# Reading a Minibinder Interface on Transaldolase

The binder covers a stretch of transaldolase's β-strands and neighbouring loops, where hydrophobic side chains lie among charged and polar ones. It is a 64-residue minibinder that meets this surface with two helices.

Target sequence: MSDATYADAVIMEMNGRDIEIVSIKPQTTTGRKPVKTMNRNGRVNGYCDGVTEHKLSVTAAIPIDGTEIDWDNITKAKITIYPINDEDRRTSYLDCFTVDTGEQYEVDNEARIDIEMIALHKIKE

Starting binder: SPEELKELEKQRMLELLPMIMPTVRQMFQKKYDAAGGGERAYVMRKARIAEKKVEAMQEEAENQ

Co-folded model of the target and the binder:
Amino acid sequence: MSDATYADAVIMEMNGRDIEIVSIKPQTTTGRKPVKTMNRNGRVNGYCDGVTEHKLSVTAAIPIDGTEIDWDNITKAKITIYPINDEDRRTSYLDCFTVDTGEQYEVDNEARIDIEMIALHKIKE
Amino acid sequence: SPEELKELEKQRMLELLPMIMPTVRQMFQKKYDAAGGGERAYVMRKARIAEKKVEAMQEEAENQ
């Protein structure tokens, strides 16, 4: 019984910069979704089969005295992830942009920021 | 060629970004539904910022 599956530690690079993260959860879906087609008024209803979307949920530590990443304003970022034990298994997400952020402050640990992002493309390197 | 690659990326962005907008709206709809009264205005403001970001990406792609 191998029901205790441990995710390997994952290394994240953004635009070539190593990012210290607590966790990253990439999700790619290709299922049928209601689609609101944009027009000048912003709303049209419909369904789209096979639309692929890539979501990234990142939790990063907020450094006490370091240079902060401007997470809210990230656009067109390249994010590359790979397991610490298998650096050749690299997955890159292209044209990533931040959809939302939330900061977490707890009494007896370091502050964290949750970042939700969408990538337009996913490639294996 | 770099010009062909750039044109292909432009074409994909123009096709994909309208399909991404429903995902963005769904993410914020979930946050809105979970939020208490006073927080809902904040969620709506964040949603509009994200929607404008997608619109700006579309405009940038059209101008390339």

All structures and outcomes here are computed rather than measured, so real binding may differ. Binder residues are spelled out (methionine 27), while target residues take three-letter names (Val99). Each variant is built on, and compared with, the running best, initially the starting binder.

## Variant 1

Leucine 16 grazes the target's Leu120 and His121, while methionine 27 lies against Lys55, Val99, Glu116 and Ile118. Which way does affinity move with leucine 16 to isoleucine and methionine 27 to lysine?

Prediction: Downward; affinity likely drops sharply.

No reliable complex emerges, and the starting binder stays. A charge beside Val99 and Ile118 may be costly, though neither substitution is tested alone.

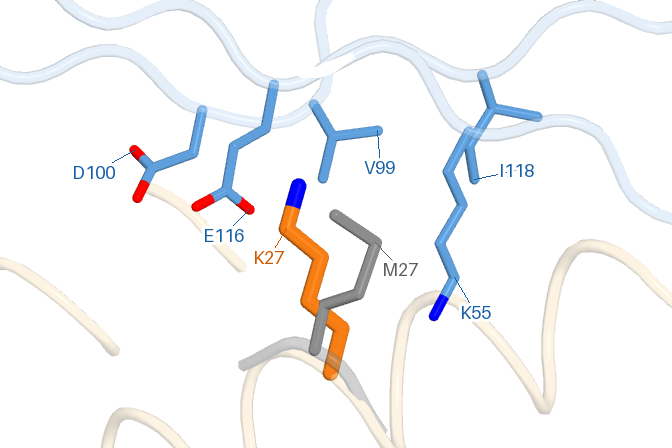
Methionine 27 (gray) to lysine (orange), overlaid on the earlier pose, with target Lys55, Val99, Glu116 and Ile118 (blue). The close-ups each come from a single predicted structure, whose polar contacts are dashed; the description keeps to bonds found in a majority of the models.

## Variant 2

Leucine 17 rests on Leu120 and phenylalanine 28 on Val99 and Asp100; leucine 16 brushes Leu120 and His121, and glutamine 64 brushes Lys76. What do leucine 16 to lysine, leucine 17 to alanine, phenylalanine 28 to tryptophan and glutamine 64 to arginine do to affinity?

Prediction: They are expected to lower it greatly.

The binder's placement becomes uncertain. Losing both leucines plausibly strips hydrophobic cover from Leu120.

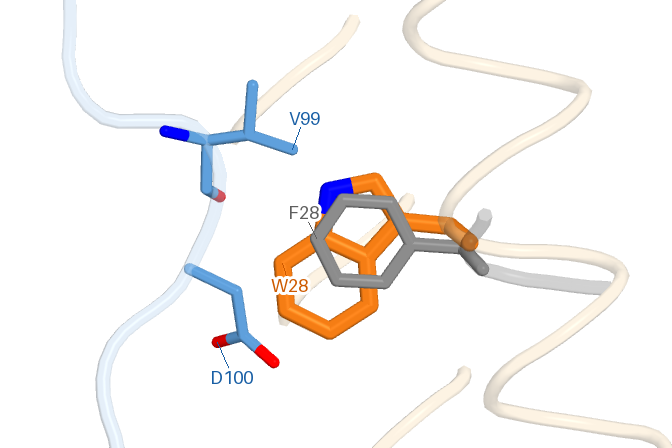
Phenylalanine 28 to tryptophan, overlaid on the earlier pose beside Val99 and Asp100.

## Variant 3

Leucine 17 touches Leu120, methionine 19 touches Val51, and lysine 31 forms salt bridges with Asp100 and Glu116. Should leucine 17 to alanine, methionine 19 to glutamine and lysine 31 to methionine enter affinity maturation?

Prediction: No; they seem to undermine modelled binding severely.

No dependable arrangement appears. Uncharged methionine cannot replace lysine's salt bridges, which may be part of the cause.

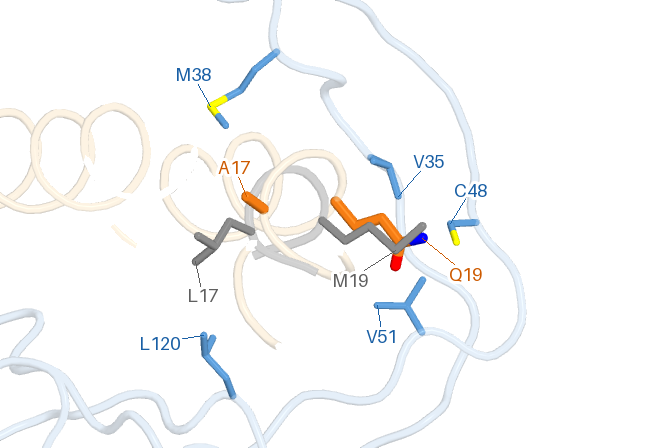
Methionine 19 to glutamine and leucine 17 to alanine, overlaid on the earlier pose near Val51 and Leu120.

## Variant 4

Lysine 46 pairs with Asp100 and hydrogen-bonds to Thr101's backbone, alanine 50 skims Val99, and glutamate 60 pairs with Lys76, which glutamine 64 grazes. Do lysine 46 to arginine, alanine 50 to proline, glutamate 60 to lysine and glutamine 64 to asparagine cost us anything?

Prediction: Yes, much of the computed binding is lost.

The complex is unresolved. Proline probably distorts the second helix, and the reversed charge may repel Lys76.

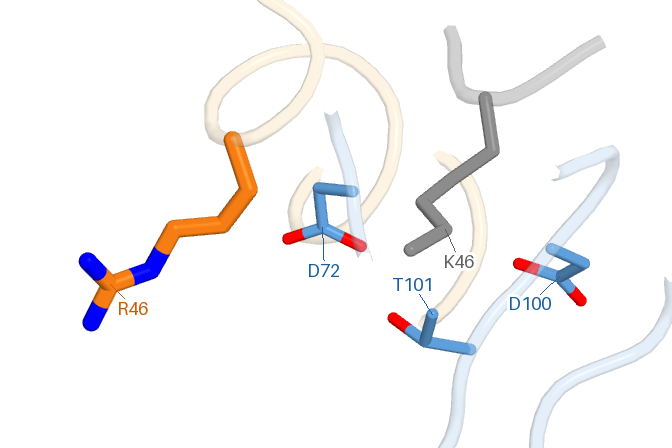
Lysine 46 to arginine, overlaid on the earlier pose near Asp72, Asp100 and Thr101.

## Variant 5

Threonine 23 hydrogen-bonds to Glu53, methionine 27 covers Val99 and Ile118, and lysine 53 hydrogen-bonds to the backbones of Asp72 and Thr98. How is the favourability of binding affected by threonine 23 to asparagine, methionine 27 to lysine and lysine 53 to serine?

Prediction: It is expected to go down steeply.

No trustworthy pose results. Lysine again faces hydrophobic surface, and serine is probably too short to reach the backbone.

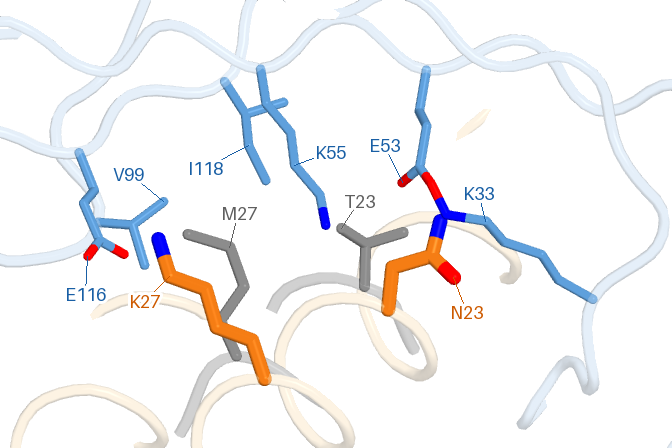
Methionine 27 to lysine and threonine 23 to asparagine, overlaid on the earlier pose near Glu53, Val99 and Ile118.

## Variant 6

Arginine 25 has no lasting target contact; phenylalanine 28 covers Val99 and Asp100. With arginine 25 to serine and phenylalanine 28 to tyrosine, how does the variant compare with the running best?

Prediction: It falls far short in modelled affinity.

Its placement is unclear. Tyrosine's hydroxyl may fit poorly, or the arginine may support the binder's own fold.

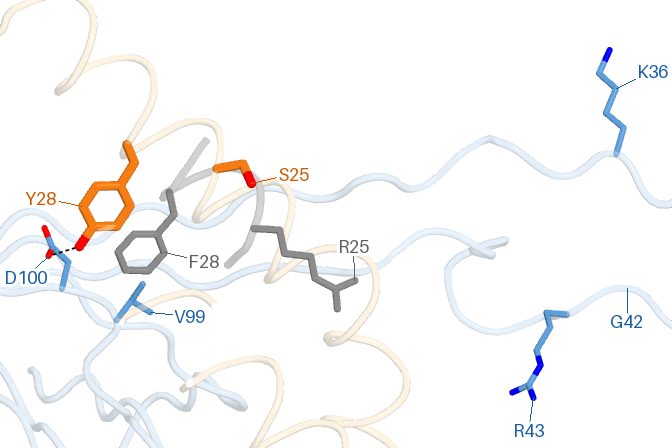
Phenylalanine 28 to tyrosine and arginine 25 to serine, with Arg43, Val99 and Asp100.

## Variant 7

Proline 18 makes no persistent contact, and isoleucine 20 sits against Ile118 and Leu120. In which direction do proline 18 to aspartate and isoleucine 20 to valine shift affinity?

Prediction: Upward; affinity likely rises, and this becomes the running best.

The binder shifts, valine meets Phe97 and Ile118, and glutamate 9 no longer sits near the like-charged Asp95. Less repulsion, or a more regular helix without proline, could contribute.

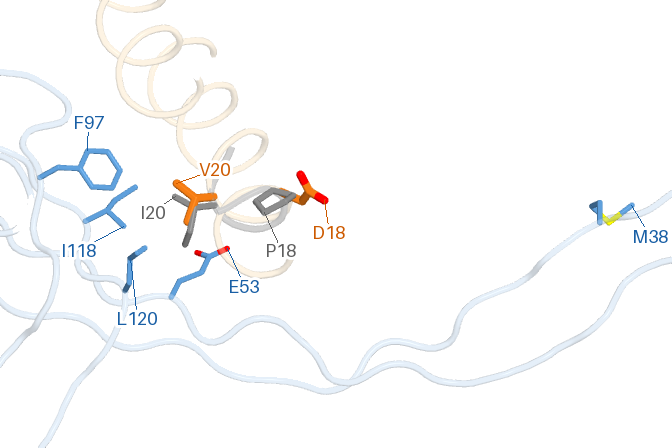
Isoleucine 20 to valine and proline 18 to aspartate, with Phe97, Ile118 and Leu120.

## Variant 8

Valine 20 touches Phe97 and Ile118; lysine 6, glutamate 15 and isoleucine 49 lack steady target partners. What do lysine 6 to arginine, glutamate 15 to alanine, valine 20 to isoleucine and isoleucine 49 to lysine do to affinity?

Prediction: They raise computed affinity, and all are carried forward.

The pose adjusts: lysine 49 forms a salt bridge with Asp72, isoleucine 20 keeps valine's partners, and lysine 46 stops packing against Asp100. The new bridge is a plausible cause, though not isolated.

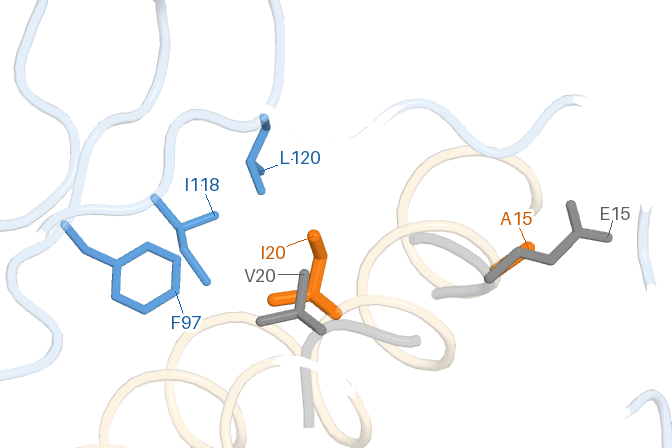
Valine 20 to isoleucine and glutamate 15 to alanine, with Phe97, Ile118 and Leu120.

## Variant 9

Methionine 19 now touches Lys33, Cys48 and Val51. Threonine 23 bonds to Glu53, methionine 27 covers Val99 and Glu116, and lysine 31 bridges Asp100 and Glu116. Should we adopt methionine 19 to arginine, threonine 23 to asparagine, methionine 27 to valine and lysine 31 to glutamate?

Prediction: No; they seem to undermine computed binding badly.

No convincing complex forms. Glutamate facing Asp100 and Glu116 probably turns attraction into repulsion.

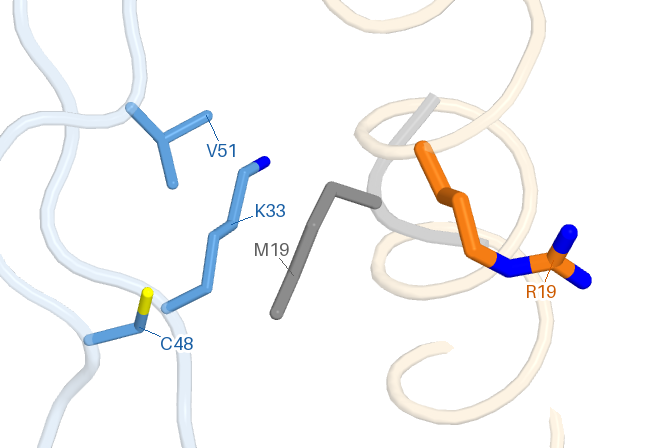
Methionine 19 to arginine, overlaid on the earlier pose near Lys33, Cys48 and Val51.

## Variant 10

Isoleucine 20 rests on Phe97 and Ile118, while proline 22 and glutamate 62 hold no regular contact. Do isoleucine 20 to valine, proline 22 to serine and glutamate 62 to arginine cost us any binding?

Prediction: No, the variant gains modelled binding and becomes the running best.

Valine keeps the same partners. Methionine 19 gains contact with Glu53 and threonine 23 with Ile118, while methionine 13 loosens from Leu120. Since improvements accompany both directions of the swap at position 20, removing the helical proline may matter more.

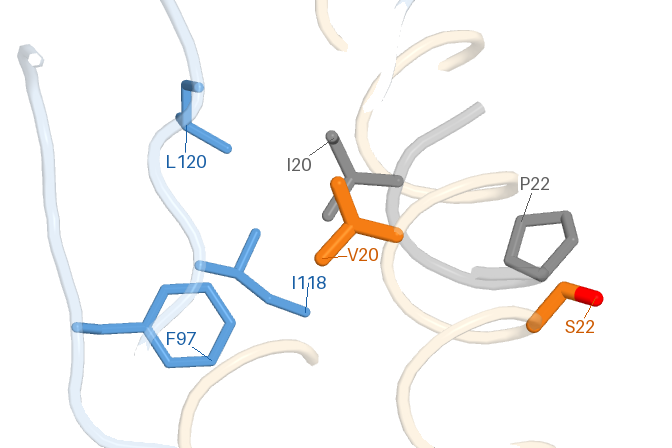
Isoleucine 20 to valine and proline 22 to serine, with Phe97, Ile118 and Leu120.

## Variant 11

Threonine 23 bonds to Glu53, valine 24 touches Phe97, phenylalanine 28 covers Val99, and lysine 53 bonds to target backbone. How does binding favourability respond to threonine 23 to isoleucine, valine 24 to leucine, phenylalanine 28 to asparagine and lysine 53 to isoleucine?

Prediction: It likely goes far down.

The binder finds no assured position. Isoleucine side chains cannot hydrogen-bond, and losing the aromatic ring may compound the damage.

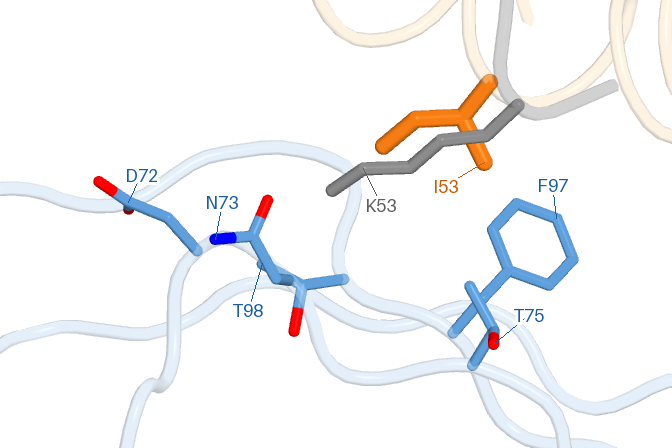
Lysine 53 to isoleucine, with Asp72, Thr75, Phe97 and Thr98.

## Variant 12

Leucine 16 rests on Leu120. Lysine 53 lies along Thr75 and Phe97, bonding to the backbones of Asp72 and Thr98. How does a variant with leucine 16 to histidine and lysine 53 to asparagine measure up?

Prediction: Its expected affinity falls far below the running best's.

Histidine still touches Leu120, but asparagine loses the backbone bonds and only grazes its neighbours; methionine 19 also leaves Glu53. This suggests lysine's reach matters, although histidine may share the blame.

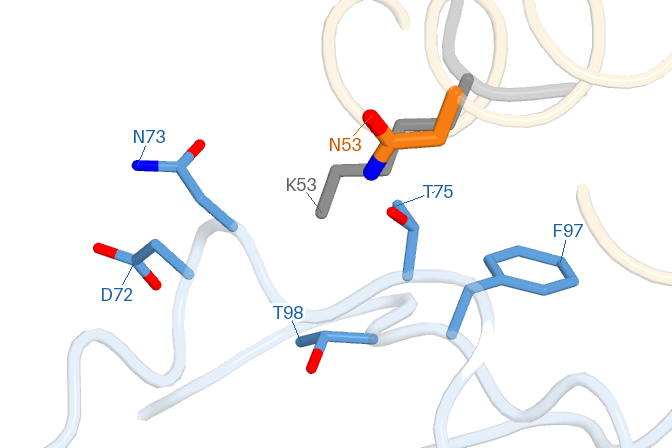
Lysine 53 to asparagine, with Asp72, Thr75, Phe97 and Thr98.

## Variant 13

Methionine 13 skims Leu120 and His121, valine 20 meets Phe97 and Ile118, methionine 27 covers Val99, and lysine 49 engages Asp72 and Asn73. Where does affinity go with methionine 13 to threonine, valine 20 to methionine, methionine 27 to glutamine and lysine 49 to asparagine?

Prediction: Downward; it likely plunges.

The pose is undetermined. Crowding at position 20 and a lost salt bridge are both possible causes.

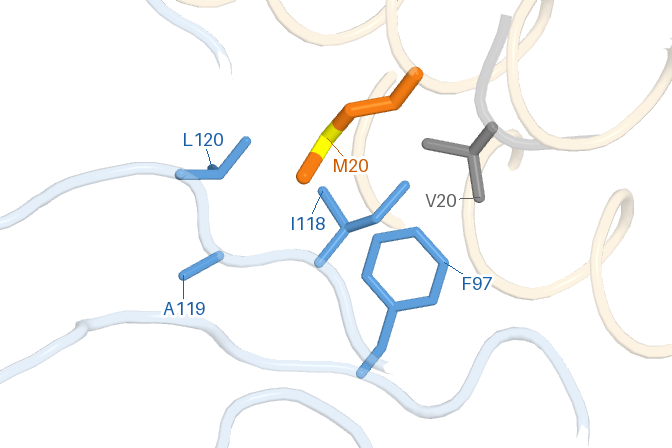
Valine 20 to methionine, with Phe97, Ile118 and Leu120.

## Variant 14

Leucine 17 touches Leu120, phenylalanine 28 and alanine 50 touch Val99, and glutamate 60 pairs with Lys76. What happens to affinity with leucine 17 to glycine, phenylalanine 28 to valine, alanine 50 to leucine and glutamate 60 to leucine?

Prediction: The substitutions are expected to lower it drastically.

No credible placement emerges. Glycine may loosen the first helix, and leucine 50 may crowd Val99.

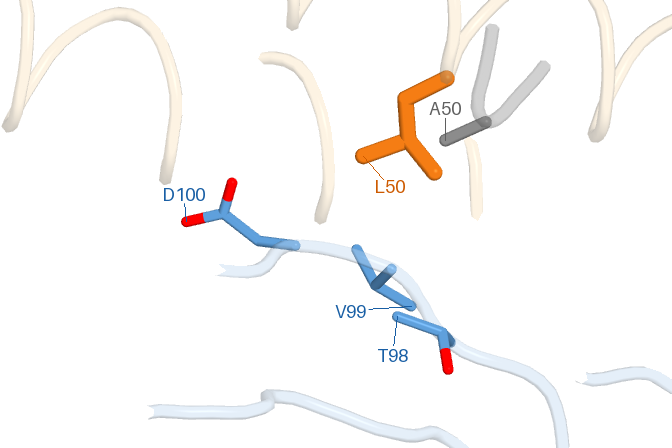
Alanine 50 to leucine, with Thr98, Val99 and Asp100.

## Variant 15

Methionine 19 touches Val51 and Glu53, lysine 46 bridges Asp72 and Asp100, and lysine 53 bonds to target backbone. Do methionine 19 to isoleucine, lysine 46 to alanine and lysine 53 to arginine belong in a maturation round?

Prediction: No; modelled binding seems much weaker.

Isoleucine meets Lys33 and Val51, and valine 24 gains Val99. Arginine keeps the backbone bonds but trades Thr75 and Phe97 for Asn73. Position 46 loses its salt bridges and lysine 31 loses Glu116, so poorer charge pairing may be responsible.

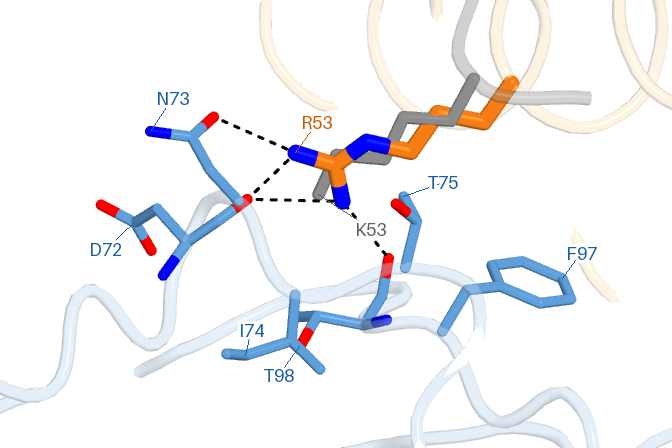
Lysine 53 to arginine, with Asp72, Asn73 and Thr98.

## Variant 16

Methionine 19 lies on Val51 and valine 24 on Phe97; lysine 46 pairs with Asp72 and Asp100, and glutamate 60 with Lys76. Is there a price for methionine 19 to leucine, valine 24 to tryptophan, lysine 46 to histidine and glutamate 60 to tyrosine?

Prediction: Yes, a heavy loss of computed binding.

The complex cannot be placed reliably. Tryptophan may be too bulky beside Phe97, and the salt bridges probably disappear.

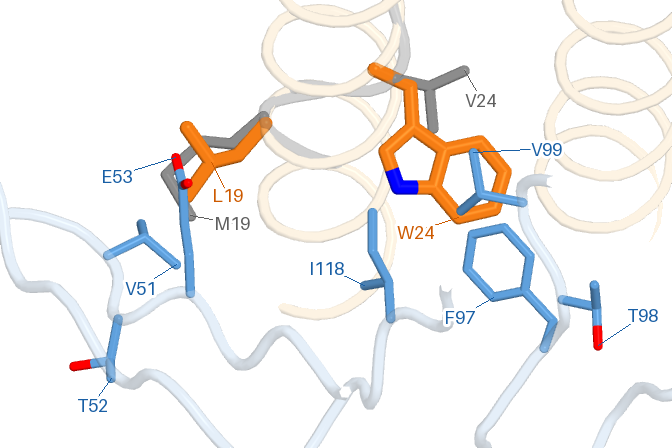
Methionine 19 to leucine and valine 24 to tryptophan, overlaid on the earlier pose near Val51 and Phe97.

## Variant 17

Valine 20 sits against Phe97 and Ile118, and phenylalanine 28 against Val99 and Asp100. How do valine 20 to leucine and phenylalanine 28 to isoleucine affect the thermodynamics of binding?

Prediction: Favourability is expected to fall a long way.

No clear pose survives. Both substitutions remain hydrophobic, so shape seems to matter in at least one of these positions.

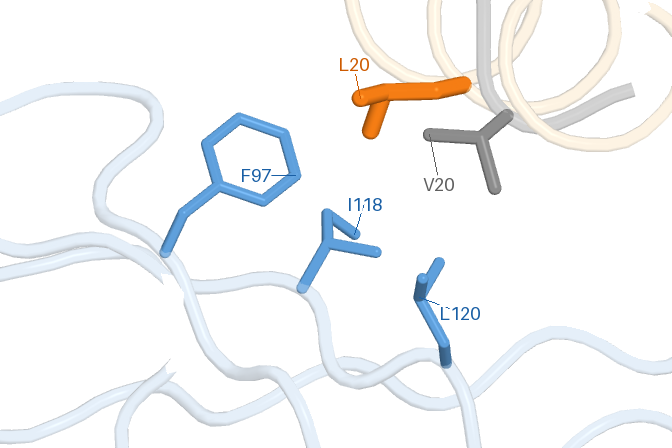
Valine 20 to leucine, with Phe97, Ile118 and Leu120.

## Variant 18

Methionine 19 contacts Val51 and Glu53; phenylalanine 28 contacts Val99 and Asp100. How does the variant with methionine 19 to aspartate and phenylalanine 28 to histidine compare with the running best?

Prediction: It falls short in computed affinity.

Aspartate keeps only Val51, while histidine touches Val99 and hydrogen-bonds to its backbone. Valine 24 and lysine 49 gain packing, but lysine 31 loses its bridge to Glu116. That loss, or an acid near Glu53, may outweigh the gains.

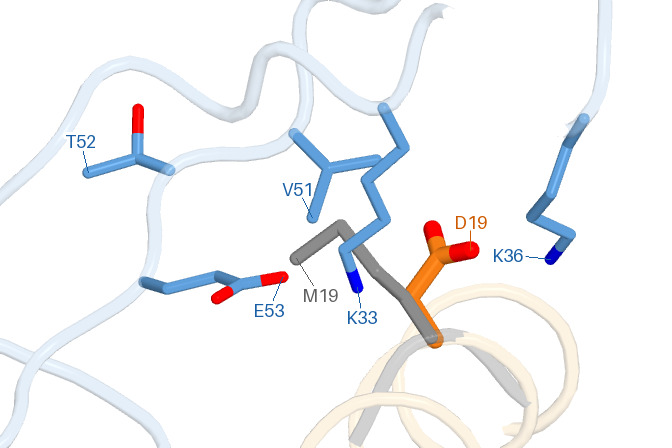
Methionine 19 to aspartate, with Lys33, Val51 and Glu53.

## Variant 19

Valine 54 and methionine 57 both press against Phe97. Which way do valine 54 to lysine and methionine 57 to tyrosine move affinity?

Prediction: Downward; affinity likely drops a great deal.

The bound arrangement becomes doubtful. Added charge and bulk probably disturb the hydrophobic packing around Phe97.

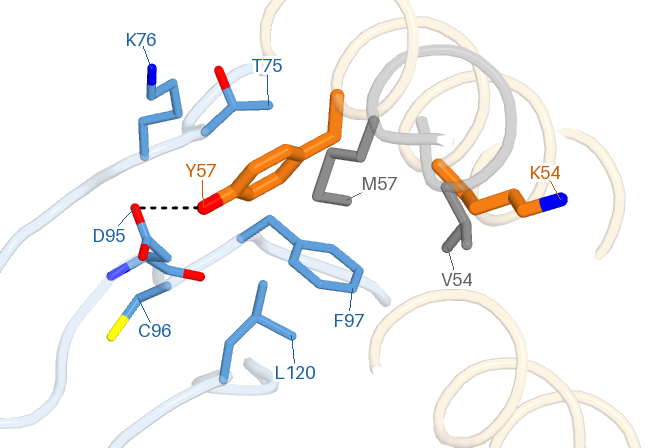
Methionine 57 to tyrosine and valine 54 to lysine, with Lys76, Phe97 and Leu120.

## What this target wants

The overall best is variant 10, predicted to bind far better than the start, with a confidently modelled interface. It carries lysine 6 to arginine, glutamate 15 to alanine, proline 18 to aspartate, isoleucine 20 to valine, proline 22 to serine, isoleucine 49 to lysine and glutamate 62 to arginine.

Final binder: SPEELRELEKQRMLALLDMVMSTVRQMFQKKYDAAGGGERAYVMRKARKAEKKVEAMQEEARNQ

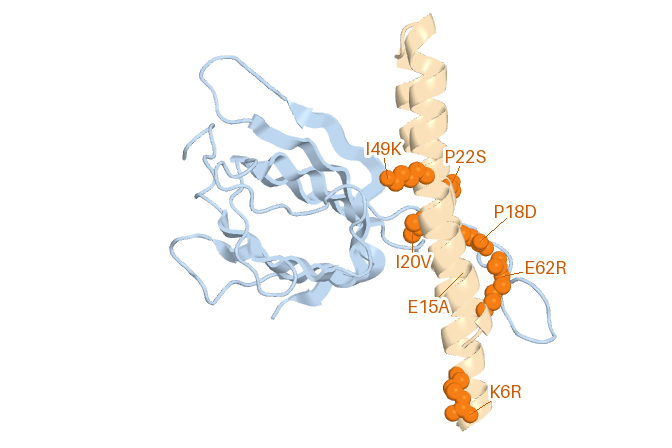
The final complex, with the target pale blue, the binder pale orange and side chains that differ from the start as orange spheres.

The predictions favour a closely fitted hydrophobic centre: valine or isoleucine at binder position 20 against Phe97 and Ile118, with valines 24 and 54 and methionine 57 around Phe97. Methionine 27, phenylalanine 28 and the small alanine 50 cover Val99, leucines 16 and 17 cover Leu120, and methionine 19 meets Val51.

Around that centre, they favour matched polar groups: lysines 31, 46 and 49 facing the acidic patch of Asp72, Asp100 and Glu116, lysine 53 reaching the target's backbone, threonine 23 bonding to Glu53, and glutamate 60 opposite Lys76.

Because substitutions always come in groups, each preference is an inference. Taken together, the predictions favour avoiding prolines within the helices, charge or extra bulk in the centre, replacement of phenylalanine 28, and shortening or charge reversal of the interface lysines.